Antibody Recognition of a Tobacco Lipid-Transfer Protein

The target is non-specific lipid-transfer protein 1 from Nicotiana tabacum, a small helical plant protein. Its site is a mostly helical surface rich in small and aliphatic side chains, together with a few charged residues, the N-terminus and nearby loops. The binder is an antibody Fv. All structures and effects on binding described here are computed by prediction, not measured in a laboratory.

Target sequence: AITCGQVTSNLAPCLAYLRNTGPLGRCCGGVKALVNSARTTEDRQIACTCLKSAAGAISGINLGKAAGLPSTCGVNIPYKISPSTDCSKVQ

Starting design: VH: QVQLVQSGAEVKKPGASVKVSCKASGYTFTHNAIHWVRQAPGQGLEWMGWIEPRDGKTNYAQKVQGRVTMTADTSTSTAYMDLRSLRSDDTAVYYCARQFPLRMLDVWGQGTTVTVSS VL: DIVMTQTPLSLSVTPGQPASISCKSSQSLVDDYGYIWLYWYLQKPGQPPQLLIYEASYRFSGVPDRFSGSGSGTDFTLKISRVEAEDVGIYYCMQADDSRYTFGQGTKVEIK

Antibody residues carry the prefix H: for the heavy chain or L: for the light chain, and target residues carry none. Numbering is sequential along each chain and follows no antibody scheme. Each variant is made from, and compared with, the parent sequence, meaning the best design so far.

1. H:Asn32 changes to Trp in CDR-H1, and H:Arg54 to Gln in CDR-H2. The asparagine grazes Cys4, while the arginine forms salt bridges with Glu42 and Asp43, hydrogen-bonds to the Ile2 backbone and lies against Ala1 and Ile46. The variant ranks slightly worse and is set aside. Tryptophan rests on Cys4, but glutamine contacts only Thr3, so lost charge pairing may outweigh the added packing.

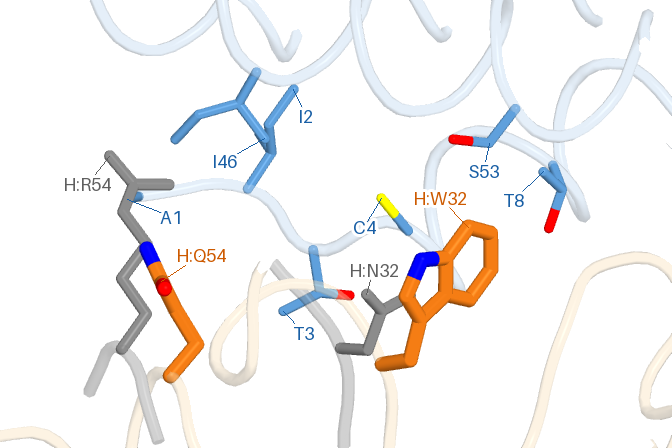
H:Arg54 to Gln and H:Asn32 to Trp near Ala1, Thr3, Cys4 and Ile46, with old side chains gray, new ones orange and target residues blue. Dashes in these pictures mark polar contacts in a single prediction; the text counts only contacts that most of the models share.

2. H:Asn32, at the edge of Cys4, changes to Tyr, and H:Arg103 in CDR-H3, hydrogen-bonded to Ser9, changes to Leu. The result is a predicted gain, and this becomes the parent sequence. Tyrosine packs against Cys4 and leucine against Gly5. L:Trp37 now meets Ser9, and H:Asp55 takes over from H:Arg54 at Ala1. Glycine leaves the helix surface exposed, which plausibly suits a nonpolar cover, although neither mutation can be credited alone.

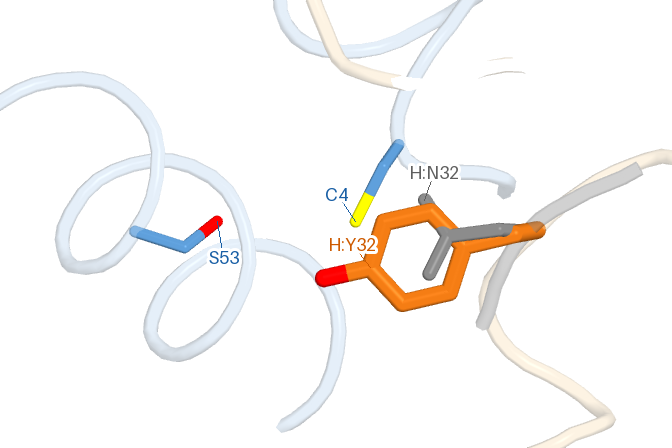
H:Asn32 to Tyr beside Cys4 and Ser53.

3. The mutations are H:His31 to Tyr, H:Arg54 to Lys and H:Gln99 to Glu. The histidine lies on Ile46 and Thr49 and shares a backbone hydrogen bond with Cys4. The arginine pairs with Glu42 and Asp43 and touches Ile46, and the glutamine skirts Gly5. This variant ranks better, and all three mutations are carried forward. Tyrosine keeps the histidine's contacts, lysine keeps the salt bridges while trading Ile46 for Ala1, and glutamate stays peripheral. Such similar contacts leave the gain unexplained.

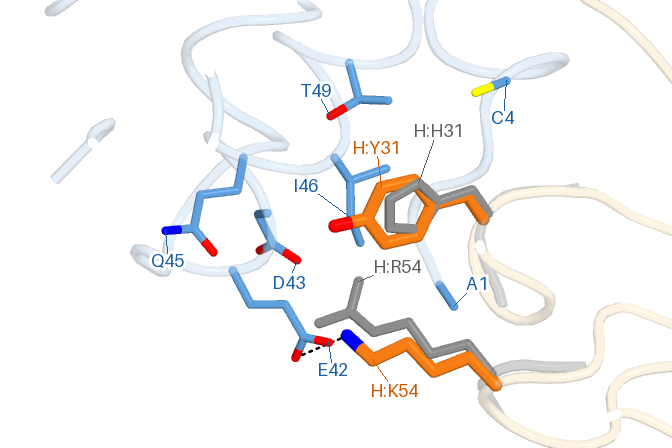
H:Arg54 to Lys and H:His31 to Tyr among Ala1, Cys4, Glu42, Asp43, Ile46 and Thr49.

4. H:Tyr31 to Phe is paired with H:Phe100 to Gln. The tyrosine engages Cys4, Ile46 and Thr49, and the CDR-H3 phenylalanine covers Ser53 and Ala57. A large predicted loss follows. The complex cannot be placed reliably, so the effect of removing the hydroxyl cannot be separated from that of introducing the amide.

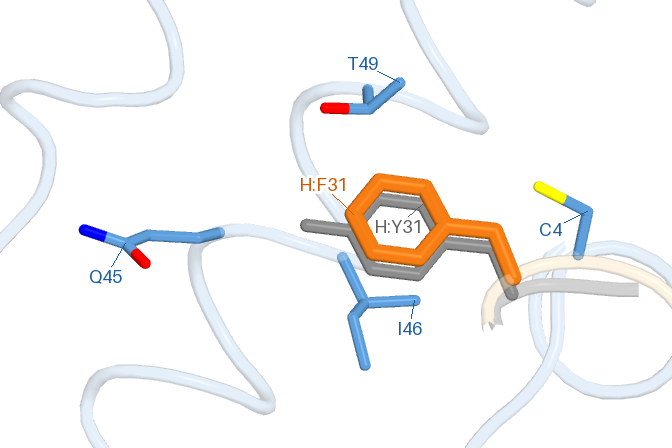
H:Tyr31 to Phe near Cys4, Gln45, Ile46 and Thr49.

5. This variant combines H:Leu103 to Arg, L:Trp37 to Tyr and L:Phe60 to Tyr. The leucine covers Gly5, the CDR-L1 tryptophan lies on Ser9 and Ala12, and the CDR-L2 phenylalanine has no lasting target contact. Together the mutations are expected to hurt greatly, and no dependable binding geometry emerges. Reduced nonpolar cover along the target's first helix is one possible cause.

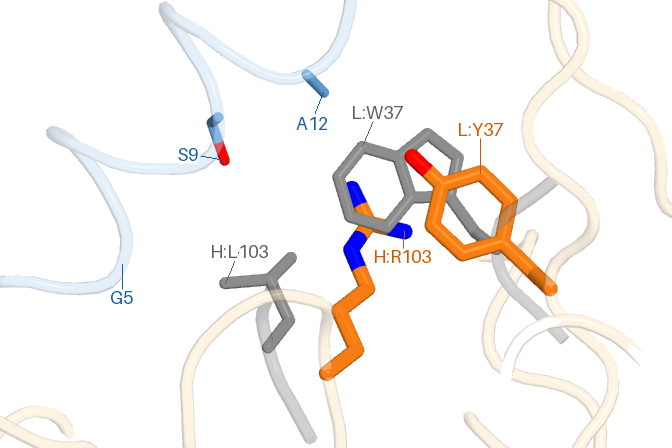
L:Trp37 to Tyr and H:Leu103 to Arg facing Gly5, Ser9 and Ala12.

6. H:Tyr32 changes to Trp, H:Lys54 to Gln and H:Leu103 to Phe. In the parent sequence the tyrosine touches Cys4, the lysine meets Ala1, Glu42 and Asp43, and the leucine sits on Gly5. The variant ranks far worse, and its position on the target is uncertain. Variant 1 carries the same tryptophan and glutamine at slight cost, which casts suspicion on the phenylalanine, though the backgrounds differ.

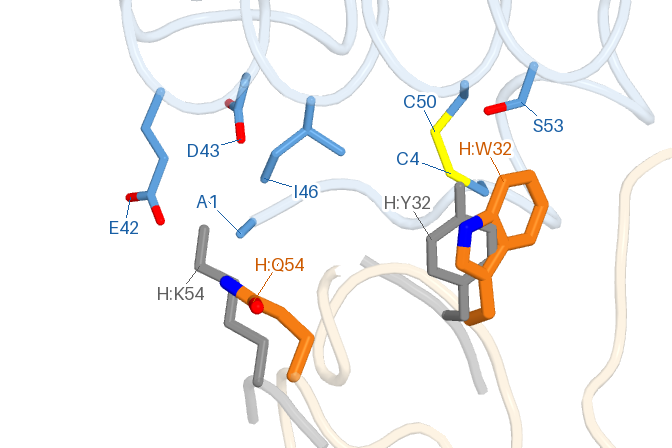
H:Lys54 to Gln and H:Tyr32 to Trp near Ala1, Cys4, Glu42, Asp43 and Ser53.

7. H:Glu52 to Leu accompanies L:Tyr54 to Ala and L:Glu55 to Asp. H:Glu52 rests on Thr3, the framework residue L:Tyr54 contacts Ile58 and hydrogen-bonds to Ser59, and L:Glu55 in CDR-L2 forms a salt bridge with Arg19. The predicted loss is large. The model is too uncertain to supply new contacts, but disturbing separate parts of the interface at once may leave too little to orient the antibody.

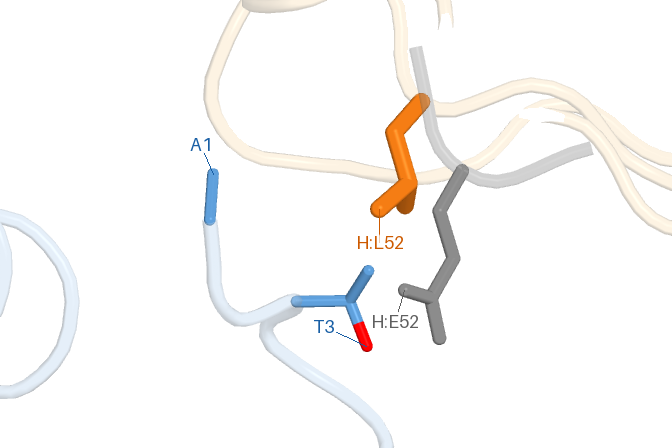
H:Glu52 to Leu beside Ala1 and Thr3.

8. The sole mutation is H:Leu103 to Tyr, at the position covering Gly5. It ranks far worse. Tyrosine still covers Gly5 and some packing appears elsewhere, but H:Glu52 leaves Thr3 and H:Asp55 leaves Ala1. The longer, rigid side chain probably fits poorly here and shifts CDR-H2 away from the target's N-terminus.

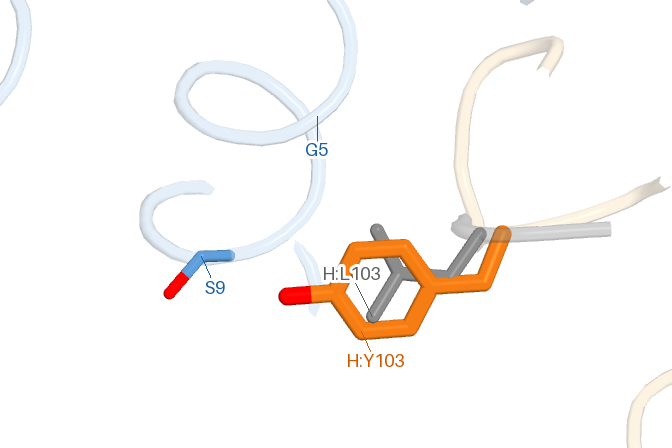
H:Leu103 to Tyr opposite Gly5 and Ser9.

9. H:Glu99, which brushes Thr3 and Gly5, changes to Asp, and H:Leu103, on Gly5, changes to Phe. The pair is expected to hurt severely, and the modelled arrangement is unreliable. Crowding by a ring at H:103 would agree with variant 8, but the shorter acid may also contribute.

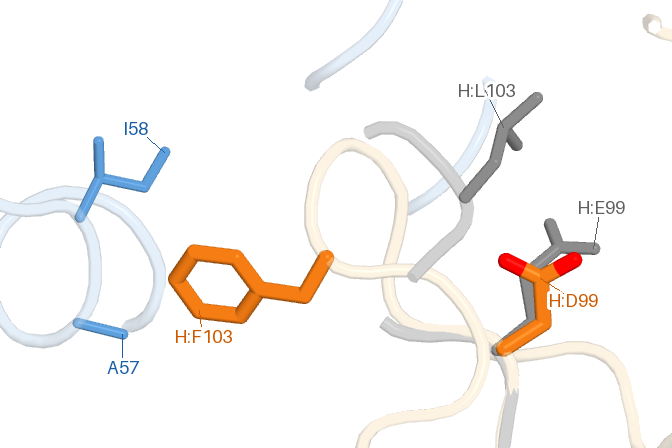
H:Leu103 to Phe and H:Glu99 to Asp with Ala57 and Ile58, the parent antibody superimposed on the variant's pose.

10. The mutations are H:Lys54 to Tyr, L:Trp37 to Tyr and L:Ser99 to Gly. The lysine touches Ala1 and pairs with Glu42 and Asp43, the tryptophan covers Ser9 and Ala12, and the CDR-L3 serine makes no persistent contact. This brings a large predicted loss, with no trustworthy placement. The missing positive charge and the smaller ring at L:37 are both plausible causes.

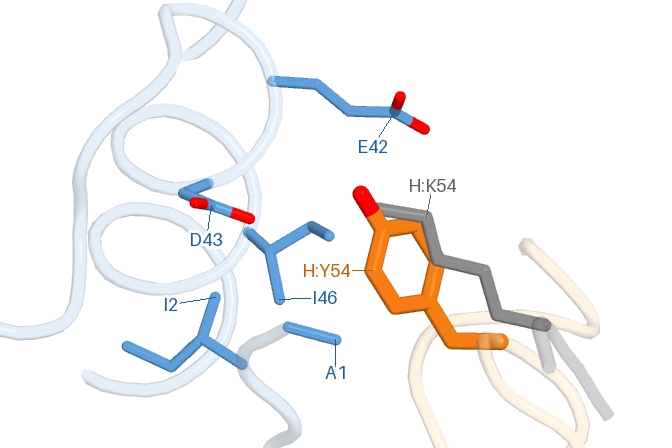
H:Lys54 to Tyr near Ala1, Ile2, Glu42, Asp43 and Ile46.

11. H:Phe100 to Gly, made alone, removes the ring that lies on Ser53 and Ala57. The mutation is expected to help and enters the parent sequence. Glycine only grazes Gly5. L:Tyr33 moves from Ala12 to Arg26, L:Asp32 loses its salt bridge with Arg26, and H:Pro101 leaves Cys4. These contacts do not explain the gain, but less bulk or greater backbone freedom may let CDR-H3 settle more comfortably.

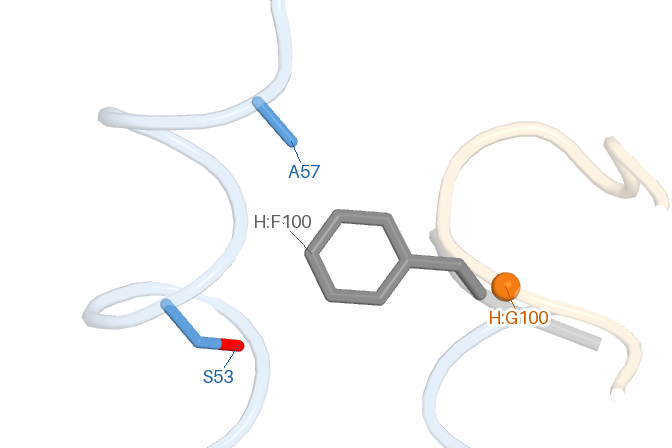
H:Phe100 to Gly beside Ser53 and Ala57.

12. L:Trp37 changes to Asn, L:Glu55 to Met and L:Tyr58 to Phe. The tryptophan lies on Ser9 and Ala12, while the glutamate and tyrosine hold Arg19 by a salt bridge and a hydrogen bond, respectively. The variant ranks far worse. Asparagine makes no stable contact, methionine reaches Ala12 and Leu15, and phenylalanine retains only packing with Arg19. H:Leu102 and L:Tyr35 also lose Leu15. The new nonpolar contacts apparently cannot replace the helix cover and the polar partners of Arg19.

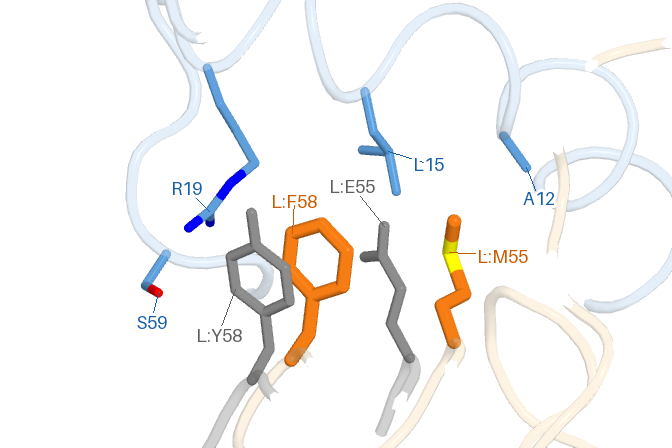
L:Glu55 to Met and L:Tyr58 to Phe near Ala12, Leu15, Arg19 and Ser59.

13. CDR-H3 receives H:Glu99 to Gly, H:Pro101 to Leu and H:Leu102 to Phe. The glutamate brushes Thr3 and Gly5, and the proline touches Thr8 and Ala54. The leucine sits among Thr8, Ala12, Leu15 and Ile58, with its backbone hydrogen-bonded to Thr8. The ranking is essentially unchanged, and the parent sequence stays. H:Phe102 preserves the leucine's contacts, H:Leu101 adds Ser53, and H:Gly99 disengages. This patch seems to accept more than one hydrophobic shape.

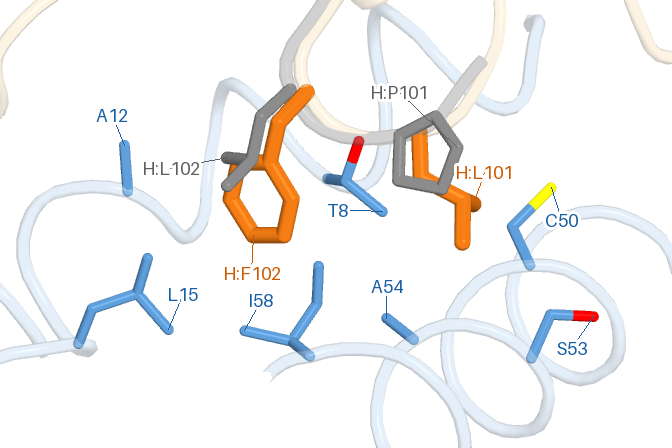
H:Leu102 to Phe and H:Pro101 to Leu among Thr8, Ala12, Leu15, Ser53, Ala54 and Ile58.

14. L:Trp37, on Ser9 and Ala12, changes to Tyr, and L:Tyr58, which lies against Arg19 and hydrogen-bonds to it, changes to Lys. The outcome is a predicted loss. The new tyrosine scarcely reaches Ser9, and lysine puts a positive charge beside Arg19. Repulsion and thinner packing may each play a part.

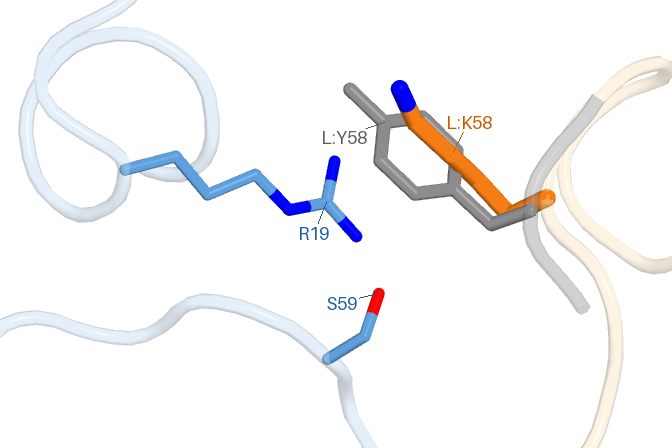
L:Tyr58 to Lys beside Arg19 and Ser59.

15. H:Tyr32 to Phe joins H:Pro101 to Trp and L:Tyr54 to Ile. H:Tyr32 contacts Cys4, the proline contacts Thr8 and Ala54, and L:Tyr54 engages Ile58 and the Ser59 backbone. The variant ranks about level and is not retained. Phenylalanine keeps Cys4, tryptophan spreads over Cys4, Cys50, Ser53 and Ala54, and isoleucine merely brushes Arg19. Broader packing at H:101 may offset the lost light-chain contacts, or each mutation may matter little.

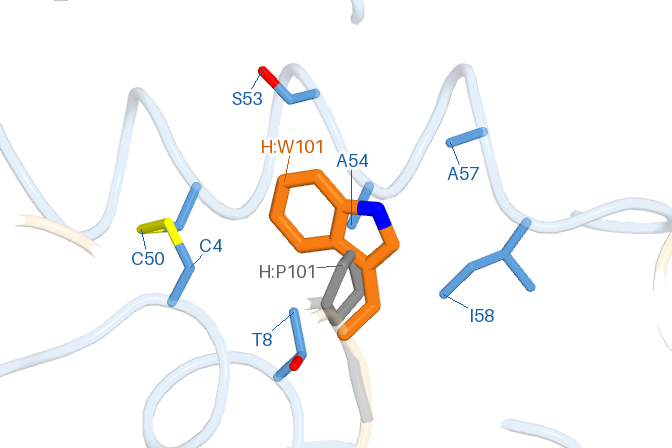
H:Pro101 to Trp near Cys4, Thr8, Cys50, Ser53 and Ala54.

16. H:Asp55 changes to Val and L:Glu55 to Gln. The aspartate touches Ala1 and hydrogen-bonds to its backbone, and the glutamate pairs with Arg19. The combination is expected to hurt. Valine touches Ala1 without the hydrogen bond, glutamine offers Arg19 a neutral hydrogen bond, and H:Lys54 and L:Trp37 lose Ala1 and Ser9, respectively. An acid probably suits the N-terminus, Arg19 or both better than a neutral group does.

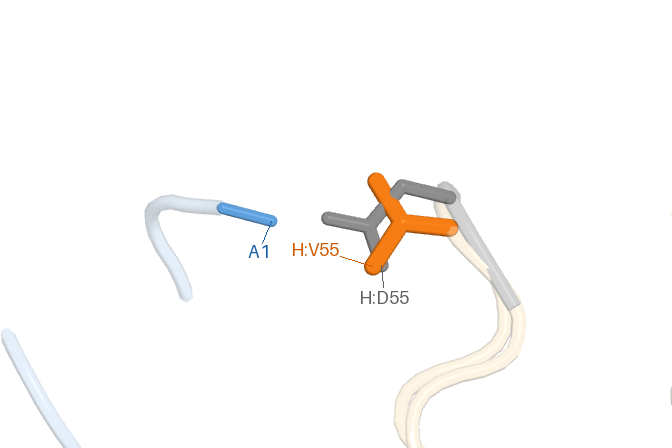
H:Asp55 to Val beside Ala1.

17. H:Lys54 to Asp is combined with H:Leu103 to Phe. The lysine touches Ala1 and forms a salt bridge with Glu42, and the leucine covers Gly5 and Ser9. A large predicted loss results. Aspartate hydrogen-bonds to the Ala1 backbone in place of H:Asp55, and the salt bridge disappears. Phenylalanine keeps the leucine's partners. Charge reversal near an acidic patch is a likely penalty, and ring bulk at H:103 may add to it.

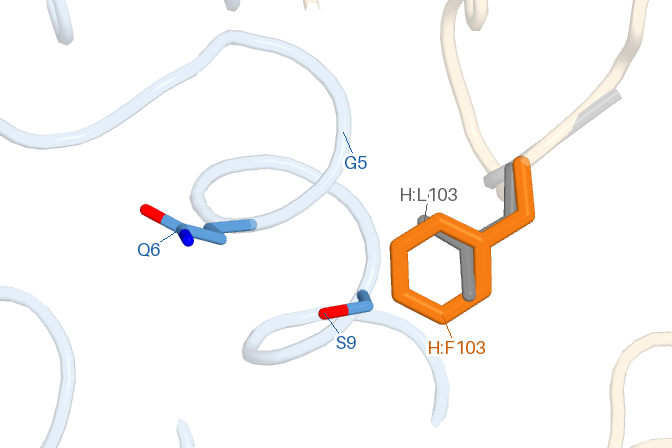
H:Leu103 to Phe facing Gly5, Gln6 and Ser9.

18. H:Lys54, which engages Ala1 and Glu42, changes to Arg, and H:Gly100, just within reach of Gly5, changes to Leu. The variant ranks far worse. Arginine pairs with Glu42 and Asp43 and touches Ile46, while leucine only skims Ser53 and Ala57. Hydrogen bonds form at Ser53 and Gly5, but those from H:Tyr31 to Cys4, H:Glu52 to Gln6 and H:Asp55 to Ala1 vanish. Renewed bulk at H:100 may shift the heavy chain, in keeping with variant 11, though arginine could share the responsibility.

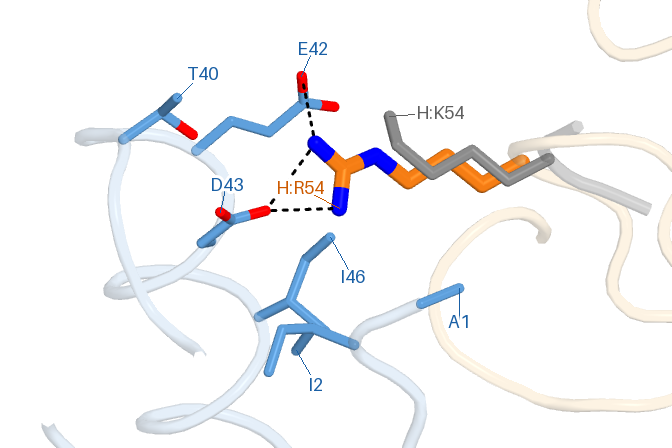
H:Lys54 to Arg near Ala1, Glu42, Asp43 and Ile46.

19. H:Ala33 changes to Tyr and L:Tyr54 to Leu. The CDR-H1 alanine grazes Thr3, and the framework tyrosine rests on Ile58 and hydrogen-bonds to the Ser59 backbone. The pair gives a predicted loss. H:Tyr33 takes over the contacts of H:Glu52 with Thr3 and Gln6, while leucine has no lasting partner. The heavy chain thus appears mainly to exchange contacts, which may leave the light-chain loss uncompensated.

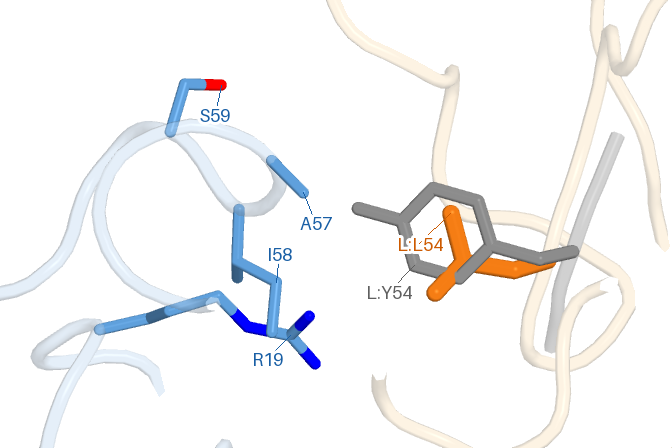
L:Tyr54 to Leu near Arg19, Ala57, Ile58 and Ser59.

The best design overall is variant 11, which ranks far better than the start and has a confidently predicted interface. It carries H:His31 to Tyr, H:Asn32 to Tyr, H:Arg54 to Lys, H:Gln99 to Glu, H:Phe100 to Gly and H:Arg103 to Leu, with the light chain unchanged.

Final design: VH: QVQLVQSGAEVKKPGASVKVSCKASGYTFTYYAIHWVRQAPGQGLEWMGWIEPKDGKTNYAQKVQGRVTMTADTSTSTAYMDLRSLRSDDTAVYYCAREGPLLMLDVWGQGTTVTVSS VL: DIVMTQTPLSLSVTPGQPASISCKSSQSLVDDYGYIWLYWYLQKPGQPPQLLIYEASYRFSGVPDRFSGSGSGTDFTLKISRVEAEDVGIYYCMQADDSRYTFGQGTKVEIK

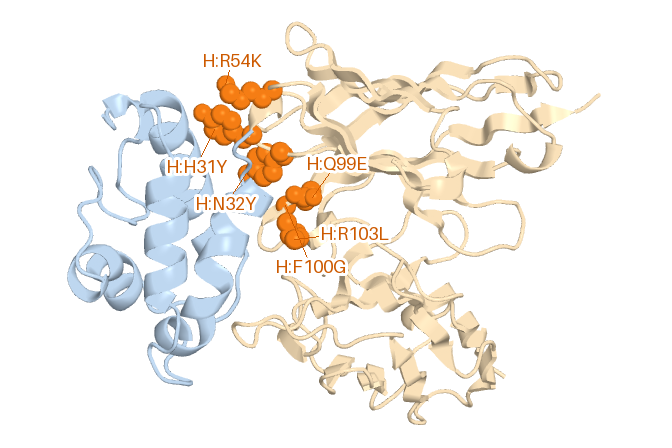
The whole final complex, with the target pale blue, the antibody pale orange and side chains that differ from the start as orange spheres.

The predictions favor a nonpolar center laid along the target's first helix. H:Leu103 covers Gly5 and Ser9, H:Leu102 sits among Thr8, Ala12, Leu15 and Ile58, and H:Pro101 spans Thr8 and Ala54, preceded by a flexible H:Gly100. Larger hydrophobic residues appear tolerable at H:101 and H:102, with no net benefit in the combinations tried. Aromatic residues surround this center, with H:Tyr31 on Ile46 and Thr49, H:Tyr32 on Cys4, L:Tyr33 on Pro13 and Arg26, L:Tyr35 on Ala12 and Leu15, L:Trp37 on Ser9 and Ala12, and L:Tyr54 at Ile58 and Ser59.

At the polar positions, the predictions favor complementary partners: H:Lys54 for Glu42, H:Glu52 and H:Asp55 for the N-terminus, and L:Glu55 with L:Tyr58 for Arg19. They disfavor a bulky side chain at H:100, a ring or arginine at H:103, a smaller residue at L:37, a neutral or acidic residue at H:54, and positive charge beside Arg19. Only the preferences for glycine over phenylalanine at H:100 and leucine over tyrosine at H:103 rest on single mutations, and the others are inferred from combined mutations and modelled contacts.